Scientist: What is the target, and where does the binder sit?

Colleague: It is a stretch of the bifunctional N-acetylglucosamine-1-phosphate uridyltransferase/glucosamine-1-phosphate acetyltransferase from Haemophilus influenzae. The binder, a nanobody, covers a patch of short strands and loops. All structures and binding effects here are model predictions, so experiments might show something different.

Scientist: The target sequence is: MIYDPARFDLRGTLEHGKDVEIDVNVIIEGSVKLGDRVKIGAGCVLKNVVIGNDVEIKPYSVLEDSVVGEKAAIGPFSRLRPGAELAAETHVGNFVEIKNLSLVKVLKLII

The starting nanobody is: QVQLQESGGGLVQPGGSLRLSCAASGTDATFRLAGWYRQAPGKERELVASISSEDGTYYAESVEGRFTISRDNVKNTLYLQMNSLKPEDTAMYYCRDYWTDSWGQGTQVTVSS

Predicted starting complex, target first:
């Protein structure tokens, strides 16, 4: 479901699973793949990312050239820079920037 | 089902070069988002290099300037050019296609005098 299609900016390709929810002011660039039941909060920018099932990306998060494992929770206001790979069930709290992190399992970075 | 097969590994002296290849069998792997990983004995598998659909690249600090990731969309093949090899680069190297969540079986690289 796209909450407001007039405020969804698809600038690339999007493949997605079932029951995906996309809030307002989301920008999709490059090639993006979303699993089932992914939730994308308002103001997020996703560029060249693969997102597993049951992931929640909270508002104003920016993900670029990264991979997110299933059931992870990201944001709000988080940044995944190129090369970031979050293992399944990883939690990244607000105002966190991830750079060059792979194989992060059961890691909580909260403020 | 997609099968990925690495090749090009082997034994090489320090300072040498190798070029790894990863070929997809079948028709579904695209290497739109893909990477090379390595695992040394007793260590966790680590991301070495990745490439995006827009040819953006990432390299681990330990290999930056020495390794180059690339792909050939016509041959559906992912490459890793490894120059100035060091003993610390000794590991099993794996390719991964993120879009299909597929892994190769690995190719051994051994850097020893």

Numbering runs sequentially along each chain, with no antibody scheme. The first step pairs L33S with Y98F. The binder's Leu33, in CDR1, rests against target Asn48 and Val49, and its Tyr98, in CDR3, against target Val67. What happens to engagement?

Colleague: It is predicted to weaken, with no reliable bound arrangement. Serine gives up nonpolar surface and phenylalanine loses a hydroxyl, and either could be responsible.

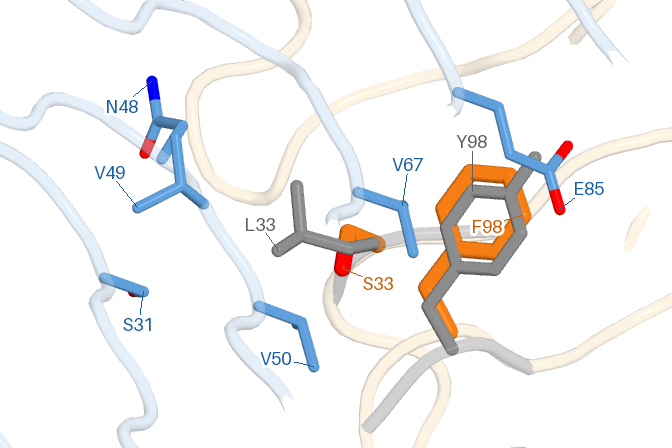
L33S and Y98F near target Asn48, Val49 and Val67, with old side chains gray, new ones orange and target residues blue. Dashes in these pictures mark polar contacts in a single prediction; the discussion ignores those that don't recur across predictions.

Scientist: Each step builds on the best design so far, which is still the starting one. The binder's Ser50, in CDR2, only grazes target Gly83. Would S50N raise or lower binding?

Colleague: Lower it, the prediction says, and the nanobody's placement becomes uncertain. There may be too little room for an amide beside that target loop.

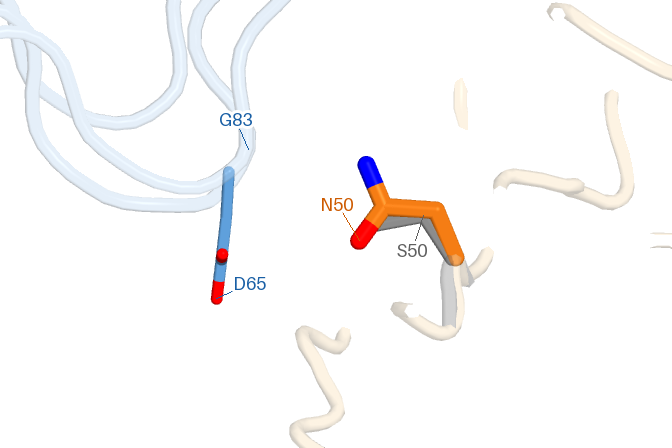
S50N beside target Asp65 and Gly83.

Scientist: The binder's Arg32, in CDR1, brushes target Thr13 and Ser31, while its Arg96, in CDR3, forms a salt bridge with target Glu85. Does binding rise after R32Y with R96L?

Colleague: No, it is predicted to fall, and no clear pose emerges. Leucine cannot pair with the glutamate, but two positive charges go at once, so neither loss can be singled out.

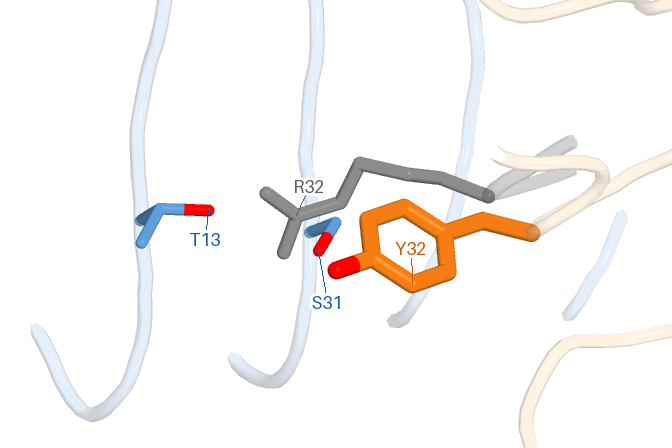
R32Y beside target Thr13 and Ser31.

Scientist: In CDR2, Glu54 makes a salt bridge to target Lys47, and Gly56 has no lasting contact. Can E54S with G56S out-bind the best design so far?

Colleague: No, it falls short in the prediction, without a settled pose. Losing the charge pair may matter, or the loop may need glycine's backbone freedom.

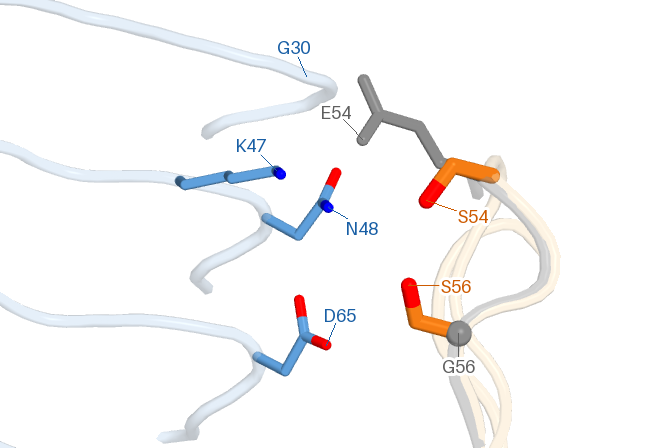
E54S and G56S with target Lys47, Asn48 and Asp65.

Scientist: What does R32A alone do to engagement, given that arginine's light touch on target Thr13 and Ser31?

Colleague: Weaker engagement is expected, and the binding geometry is unresolved. Such faint contacts don't explain that, though the arginine's charge might help at longer range.

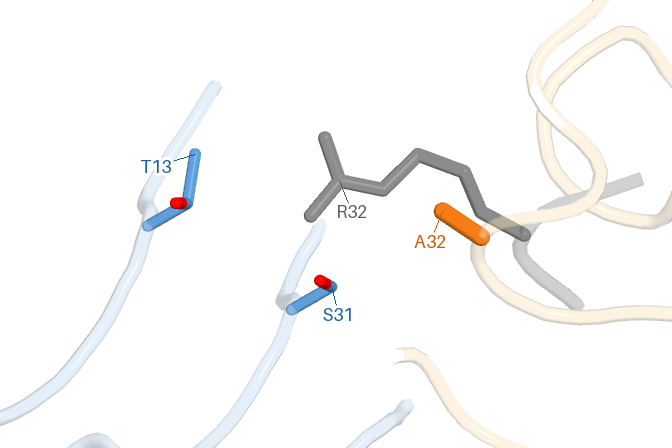
R32A next to target Thr13 and Ser31.

Scientist: Ser53, in CDR2, hydrogen-bonds to target Ser31 and Asn48. Would S53P raise or lower binding?

Colleague: Neither; predicted binding stays about the same, so the starting design is kept. Proline loses both bonds but leans on target Asn48. Binder Ser52 and Tyr58 trade some packing for hydrogen bonds to target Asp65, and binder Leu33 reaches target Val67, so gains plausibly offset losses.

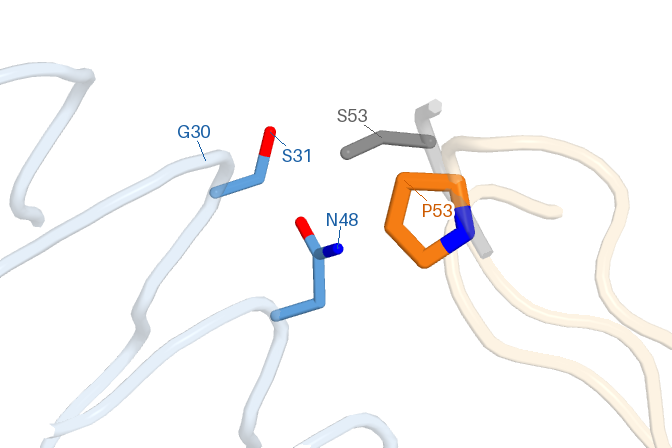
S53P among target Gly30, Ser31 and Asn48.

Scientist: Next come L33R and W99F. Binder Leu33 touches target Asn48 and Val49. Trp99, in CDR3, lies across target Glu15, Ser31, Val32 and Lys33, with a hydrogen bond to Glu15 and a backbone one to Lys33. Does binding rise?

Colleague: No, computed binding falls, with no dependable pose. Phenylalanine lacks tryptophan's breadth and ring NH, and arginine puts a charge where leucine packed; either might hurt.

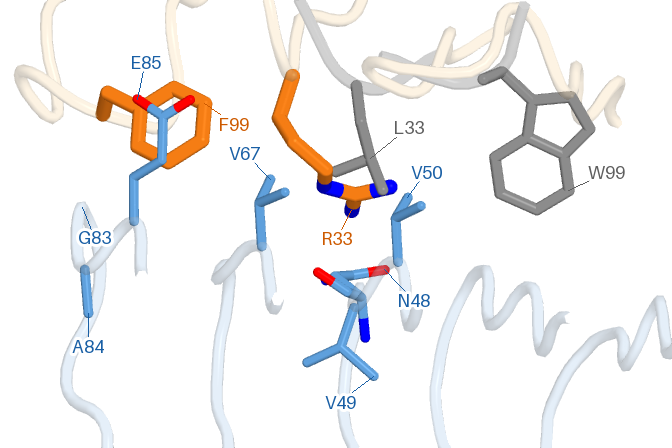
L33R and W99F, with target Asn48, Val49, Val67 and Glu85.

Scientist: S53R with E54T replaces the serine bonded to target Ser31 and Asn48 and the glutamate paired with target Lys47. Can this variant out-bind the best design so far?

Colleague: No, it is expected to fall short, and its position on the target is unclear. Arginine may crowd the serine's spot, or trading a negative charge for a positive one near target Lys47 may be unfavorable.

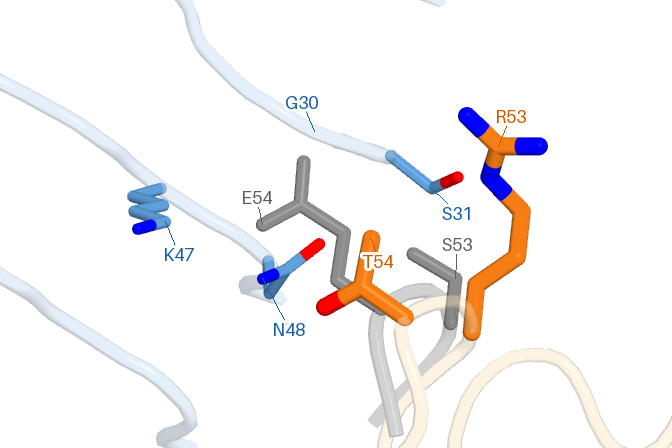
S53R and E54T near target Ser31, Lys47 and Asn48.

Scientist: How does engagement respond to W99H alone, replacing the tryptophan that spans target Glu15 and Ser31 through Lys33?

Colleague: It is predicted to weaken, leaving the complex poorly defined. Histidine can still donate a hydrogen bond, which suggests that the large indole surface matters here.

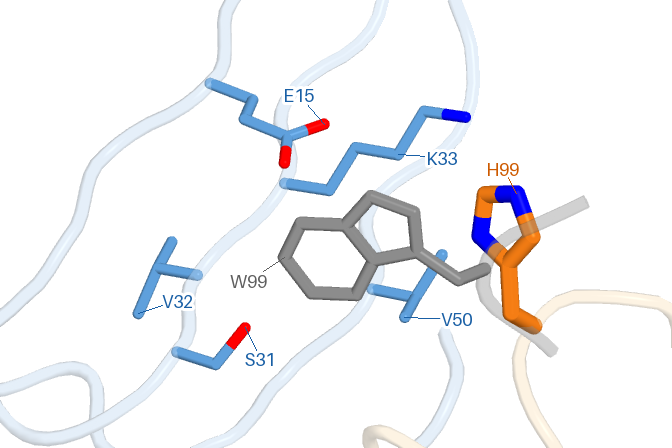
W99H against target Glu15, Ser31, Val32 and Lys33.

Scientist: S53T adds a methyl group to the serine that bonds with target Ser31 and Asn48. Would that raise or lower binding?

Colleague: Lower it, by the prediction, with no trustworthy pose. Since proline is tolerated here without a hydroxyl, shape may matter more than hydrogen bonding, and threonine's branch may fit poorly.

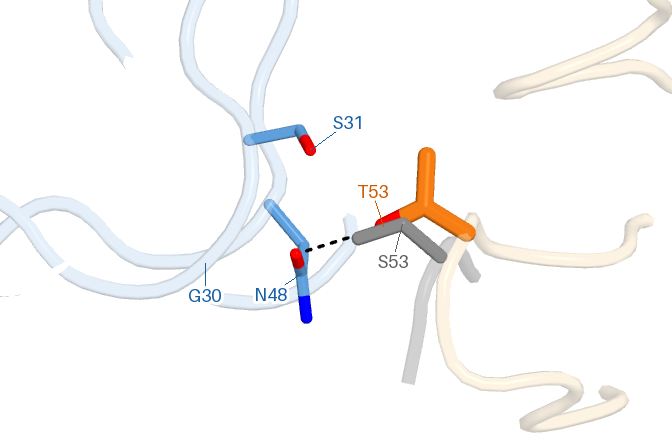
S53T beside target Gly30, Ser31 and Asn48.

Scientist: Binder Ser50 skims target Gly83. Tyr58, also in CDR2, covers target Pro82, Gly83 and Asn100 and hydrogen-bonds to that asparagine. Does binding rise after S50D with Y58F?

Colleague: No, modelled binding falls, and the nanobody finds no definite placement. Aspartate is a reasonable suspect, since the similarly sized asparagine was unfavorable there alone, but this pair cannot separate it from the lost tyrosine hydroxyl.

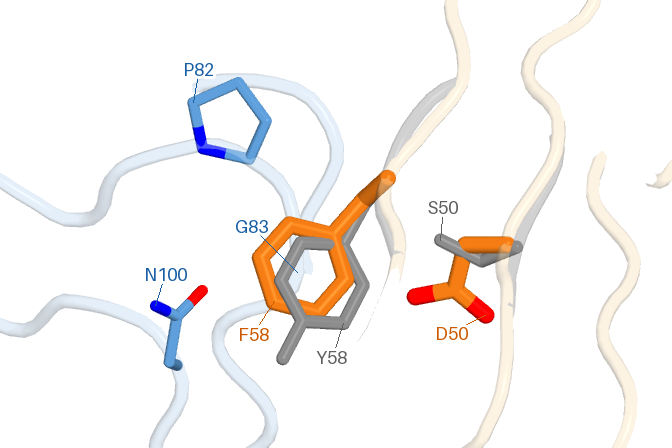
S50D and Y58F near target Pro82, Gly83 and Asn100.

Scientist: Binder Tyr98 sits against target Val67. Can Y98R out-bind the best design so far?

Colleague: Yes, in the prediction it can, and the mutation is carried forward. Arginine keeps the contact with target Val67 and adds a hydrogen bond to the backbone of target Asp65. Binder Arg32 and Leu33 settle against target Ser31, although binder Glu54 loses its salt bridge and Trp99 its bond to target Glu15. Arginine probably suits this spot because its stem can lie on the valine while its tip reaches a polar partner.

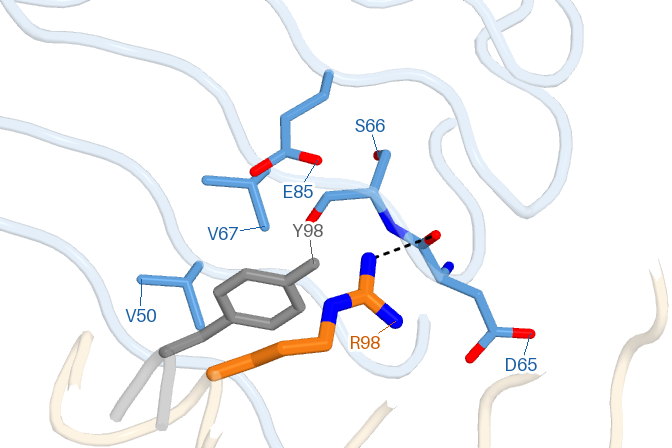
Y98R with target Asp65, Val67 and Glu85.

Scientist: In that design, binder Ser52 touches target Asn48, and binder Tyr58 rests on target Pro82. What do S52N and Y58F together do to engagement?

Colleague: Stronger engagement is predicted, so both join the best design so far. Binder Asn52 still touches target Asn48 and now contacts and hydrogen-bonds to target Asp65. Binder Phe58 lies against target Asp65 and Pro82, while binder Leu33 leaves target Ser31. The amide's extra reach may help, and the ring seems able to work without its hydroxyl, but the credit belongs to the pair.

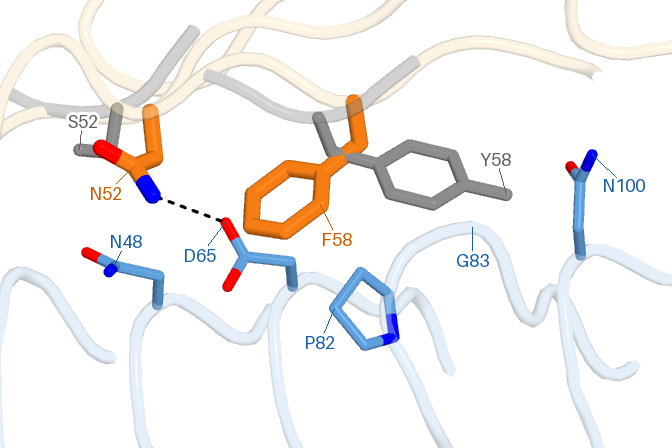
S52N and Y58F among target Asn48, Asp65 and Pro82.

Scientist: Binder Leu33 now contacts only target Asn48, and binder Ser53 still bonds to target Ser31 and Asn48. Would L33Y with S53N raise or lower binding?

Colleague: It is expected to lower it, so the pair is dropped. The tyrosine lies on target Val50 and Asp65 and hydrogen-bonds to the backbone of Asp65 and Ser66. The asparagine holds target Ser31 but loses the bond to Asn48. Binder Arg32 and Tyr37 lose packing, and binder Phe58 shifts from target Asp65 to Gly83. Perhaps a poor fit at position 53 outweighs the tyrosine's new contacts.

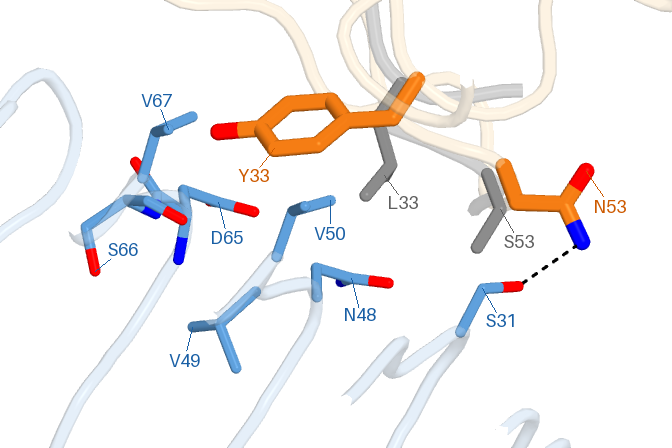
L33Y and S53N with target Ser31, Asn48, Val50, Asp65 and Ser66.

Scientist: Take L33Y with R96A, replacing the leucine on target Asn48 and the arginine paired with target Glu85. Does binding rise?

Colleague: Yes, predicted binding rises, and both mutations are kept. Binder Tyr33 nestles among target Asn48, Val50, Asp65 and Val67, again bonding to the backbone of Asp65 and Ser66. The alanine makes no persistent contact, but binder Arg98 now pairs with target Glu85, and binder Trp99 reaches target Val50. As before, binder Arg32 leaves target Ser31 and Phe58 shifts to target Gly83. The small alanine may give the tyrosine room while the other arginine takes over the salt bridge, though neither mutation is tested alone.

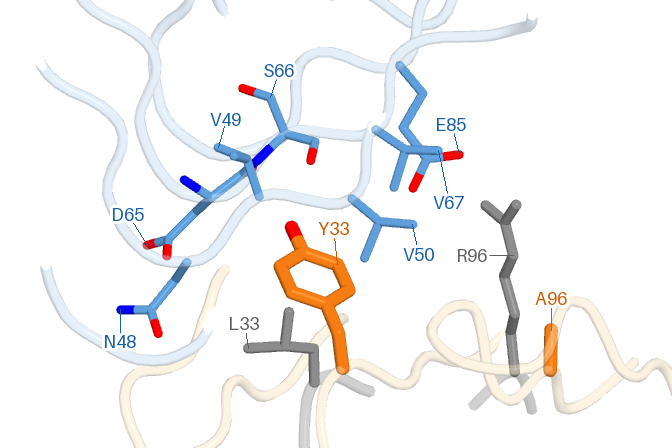
L33Y and R96A with target Asn48, Val50, Asp65, Ser66, Val67 and Glu85.

Scientist: Binder Glu54 now hydrogen-bonds to target Asn48, and binder Arg98 lies on target Val67 while pairing with Glu85. Can E54Q with R98M out-bind the best design so far?

Colleague: No, it is predicted to fall far short, with no credible bound arrangement. Methionine could still cover the valine, but with binder Arg96 already gone, target Glu85 would lose its remaining charged partner. That is a plausible cause, although neutralizing position 54 may contribute.

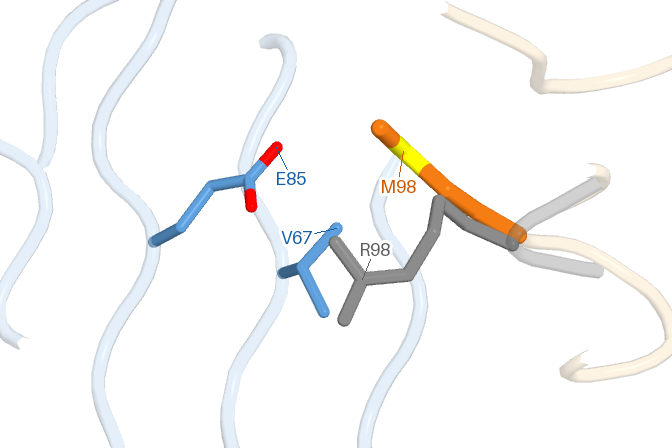
R98M near target Val67 and Glu85.

Scientist: Y33R with N52S replaces the tyrosine bonded to the target backbone at Asp65 and Ser66, and the asparagine that touches target Asn48 and bonds to Asp65. What happens to engagement?

Colleague: Computed engagement weakens. The arginine bonds to the backbone of target Asp65, touches Val67 and pairs with Glu85, but gives up the ring's other contacts. The serine hardly reaches target Asp65. Binder Leu47 moves from target Gly83 to Glu85, and binder Ser53 loses its bond to target Ser31. The new salt bridge apparently cannot repay the lost packing and hydrogen bonds.

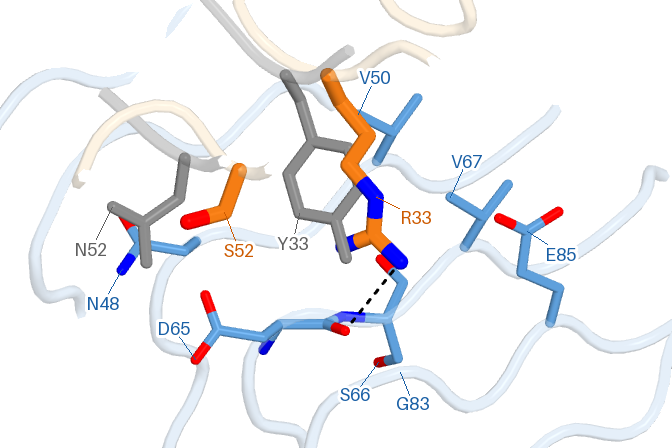
Y33R and N52S with target Asn48, Asp65, Val67 and Glu85.

Scientist: Y33N with N52D changes the same tyrosine and asparagine, both in contact with target Asn48 and Asp65. Would that raise or lower binding?

Colleague: Lower it greatly, according to the prediction, and the pose is left in doubt. Asparagine is probably too short to fill the ring's place, and aspartate at position 52 may repel target Asp65.

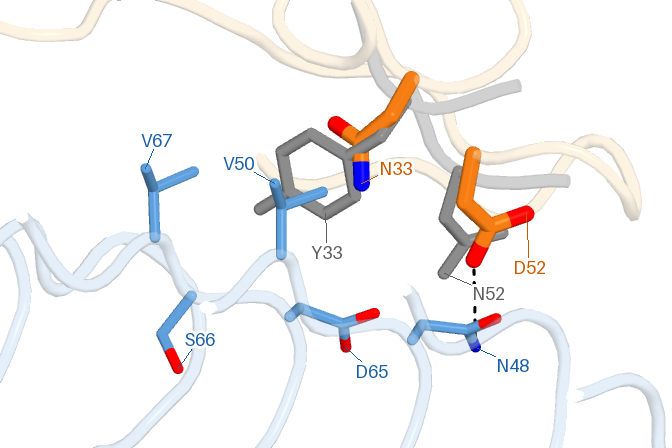
Y33N and N52D near target Asn48, Val50, Asp65 and Val67.

Scientist: Which design comes out best overall?

Colleague: The one carrying L33Y, S52N, Y58F, R96A and Y98R. It is predicted to bind far better than the starting nanobody, with moderate confidence in the modelled interface.

Its sequence is: QVQLQESGGGLVQPGGSLRLSCAASGTDATFRYAGWYRQAPGKERELVASINSEDGTFYAESVEGRFTISRDNVKNTLYLQMNSLKPEDTAMYYCADRWTDSWGQGTQVTVSS

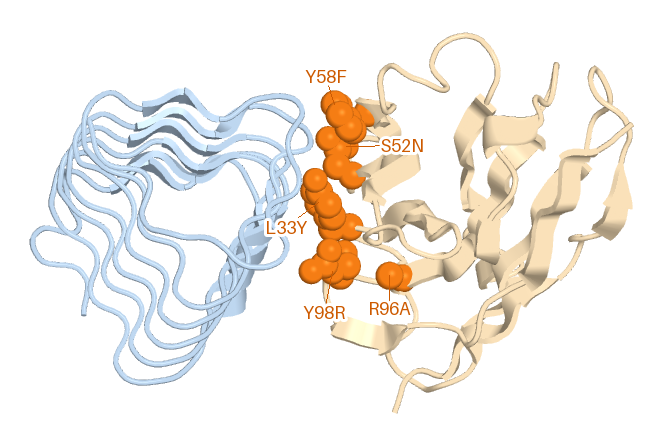
The whole final complex, with the target pale blue, the binder pale orange and the side chains that differ from the start as orange spheres.

Scientist: So what does this target want from a binder?

Colleague: The predictions favor two large aromatic side chains that also hydrogen-bond. Binder Tyr33 covers target Val50 and Val67 and reaches the backbone of Asp65 and Ser66, while binder Trp99 spans target Glu15 and Ser31 through Lys33. Around them, they favor partners for the target's acids: binder Arg98 and framework Tyr37 for Glu85, binder Asn52 for Asp65, and binder Arg32, which ends up in a salt bridge with Glu15. Binder Phe58 and framework Leu47 supply nonpolar cover around target Gly83, and position 96 can be small when Tyr33 and Arg98 are present.

They disfavor shrinking binder Trp99, removing Arg32, enlarging Ser50 or putting threonine at 53. Paired mutations, which are harder to read, also argue for keeping Glu54, and against an acid at 52, losing the charge at 98, or a short polar or charged side chain at 33.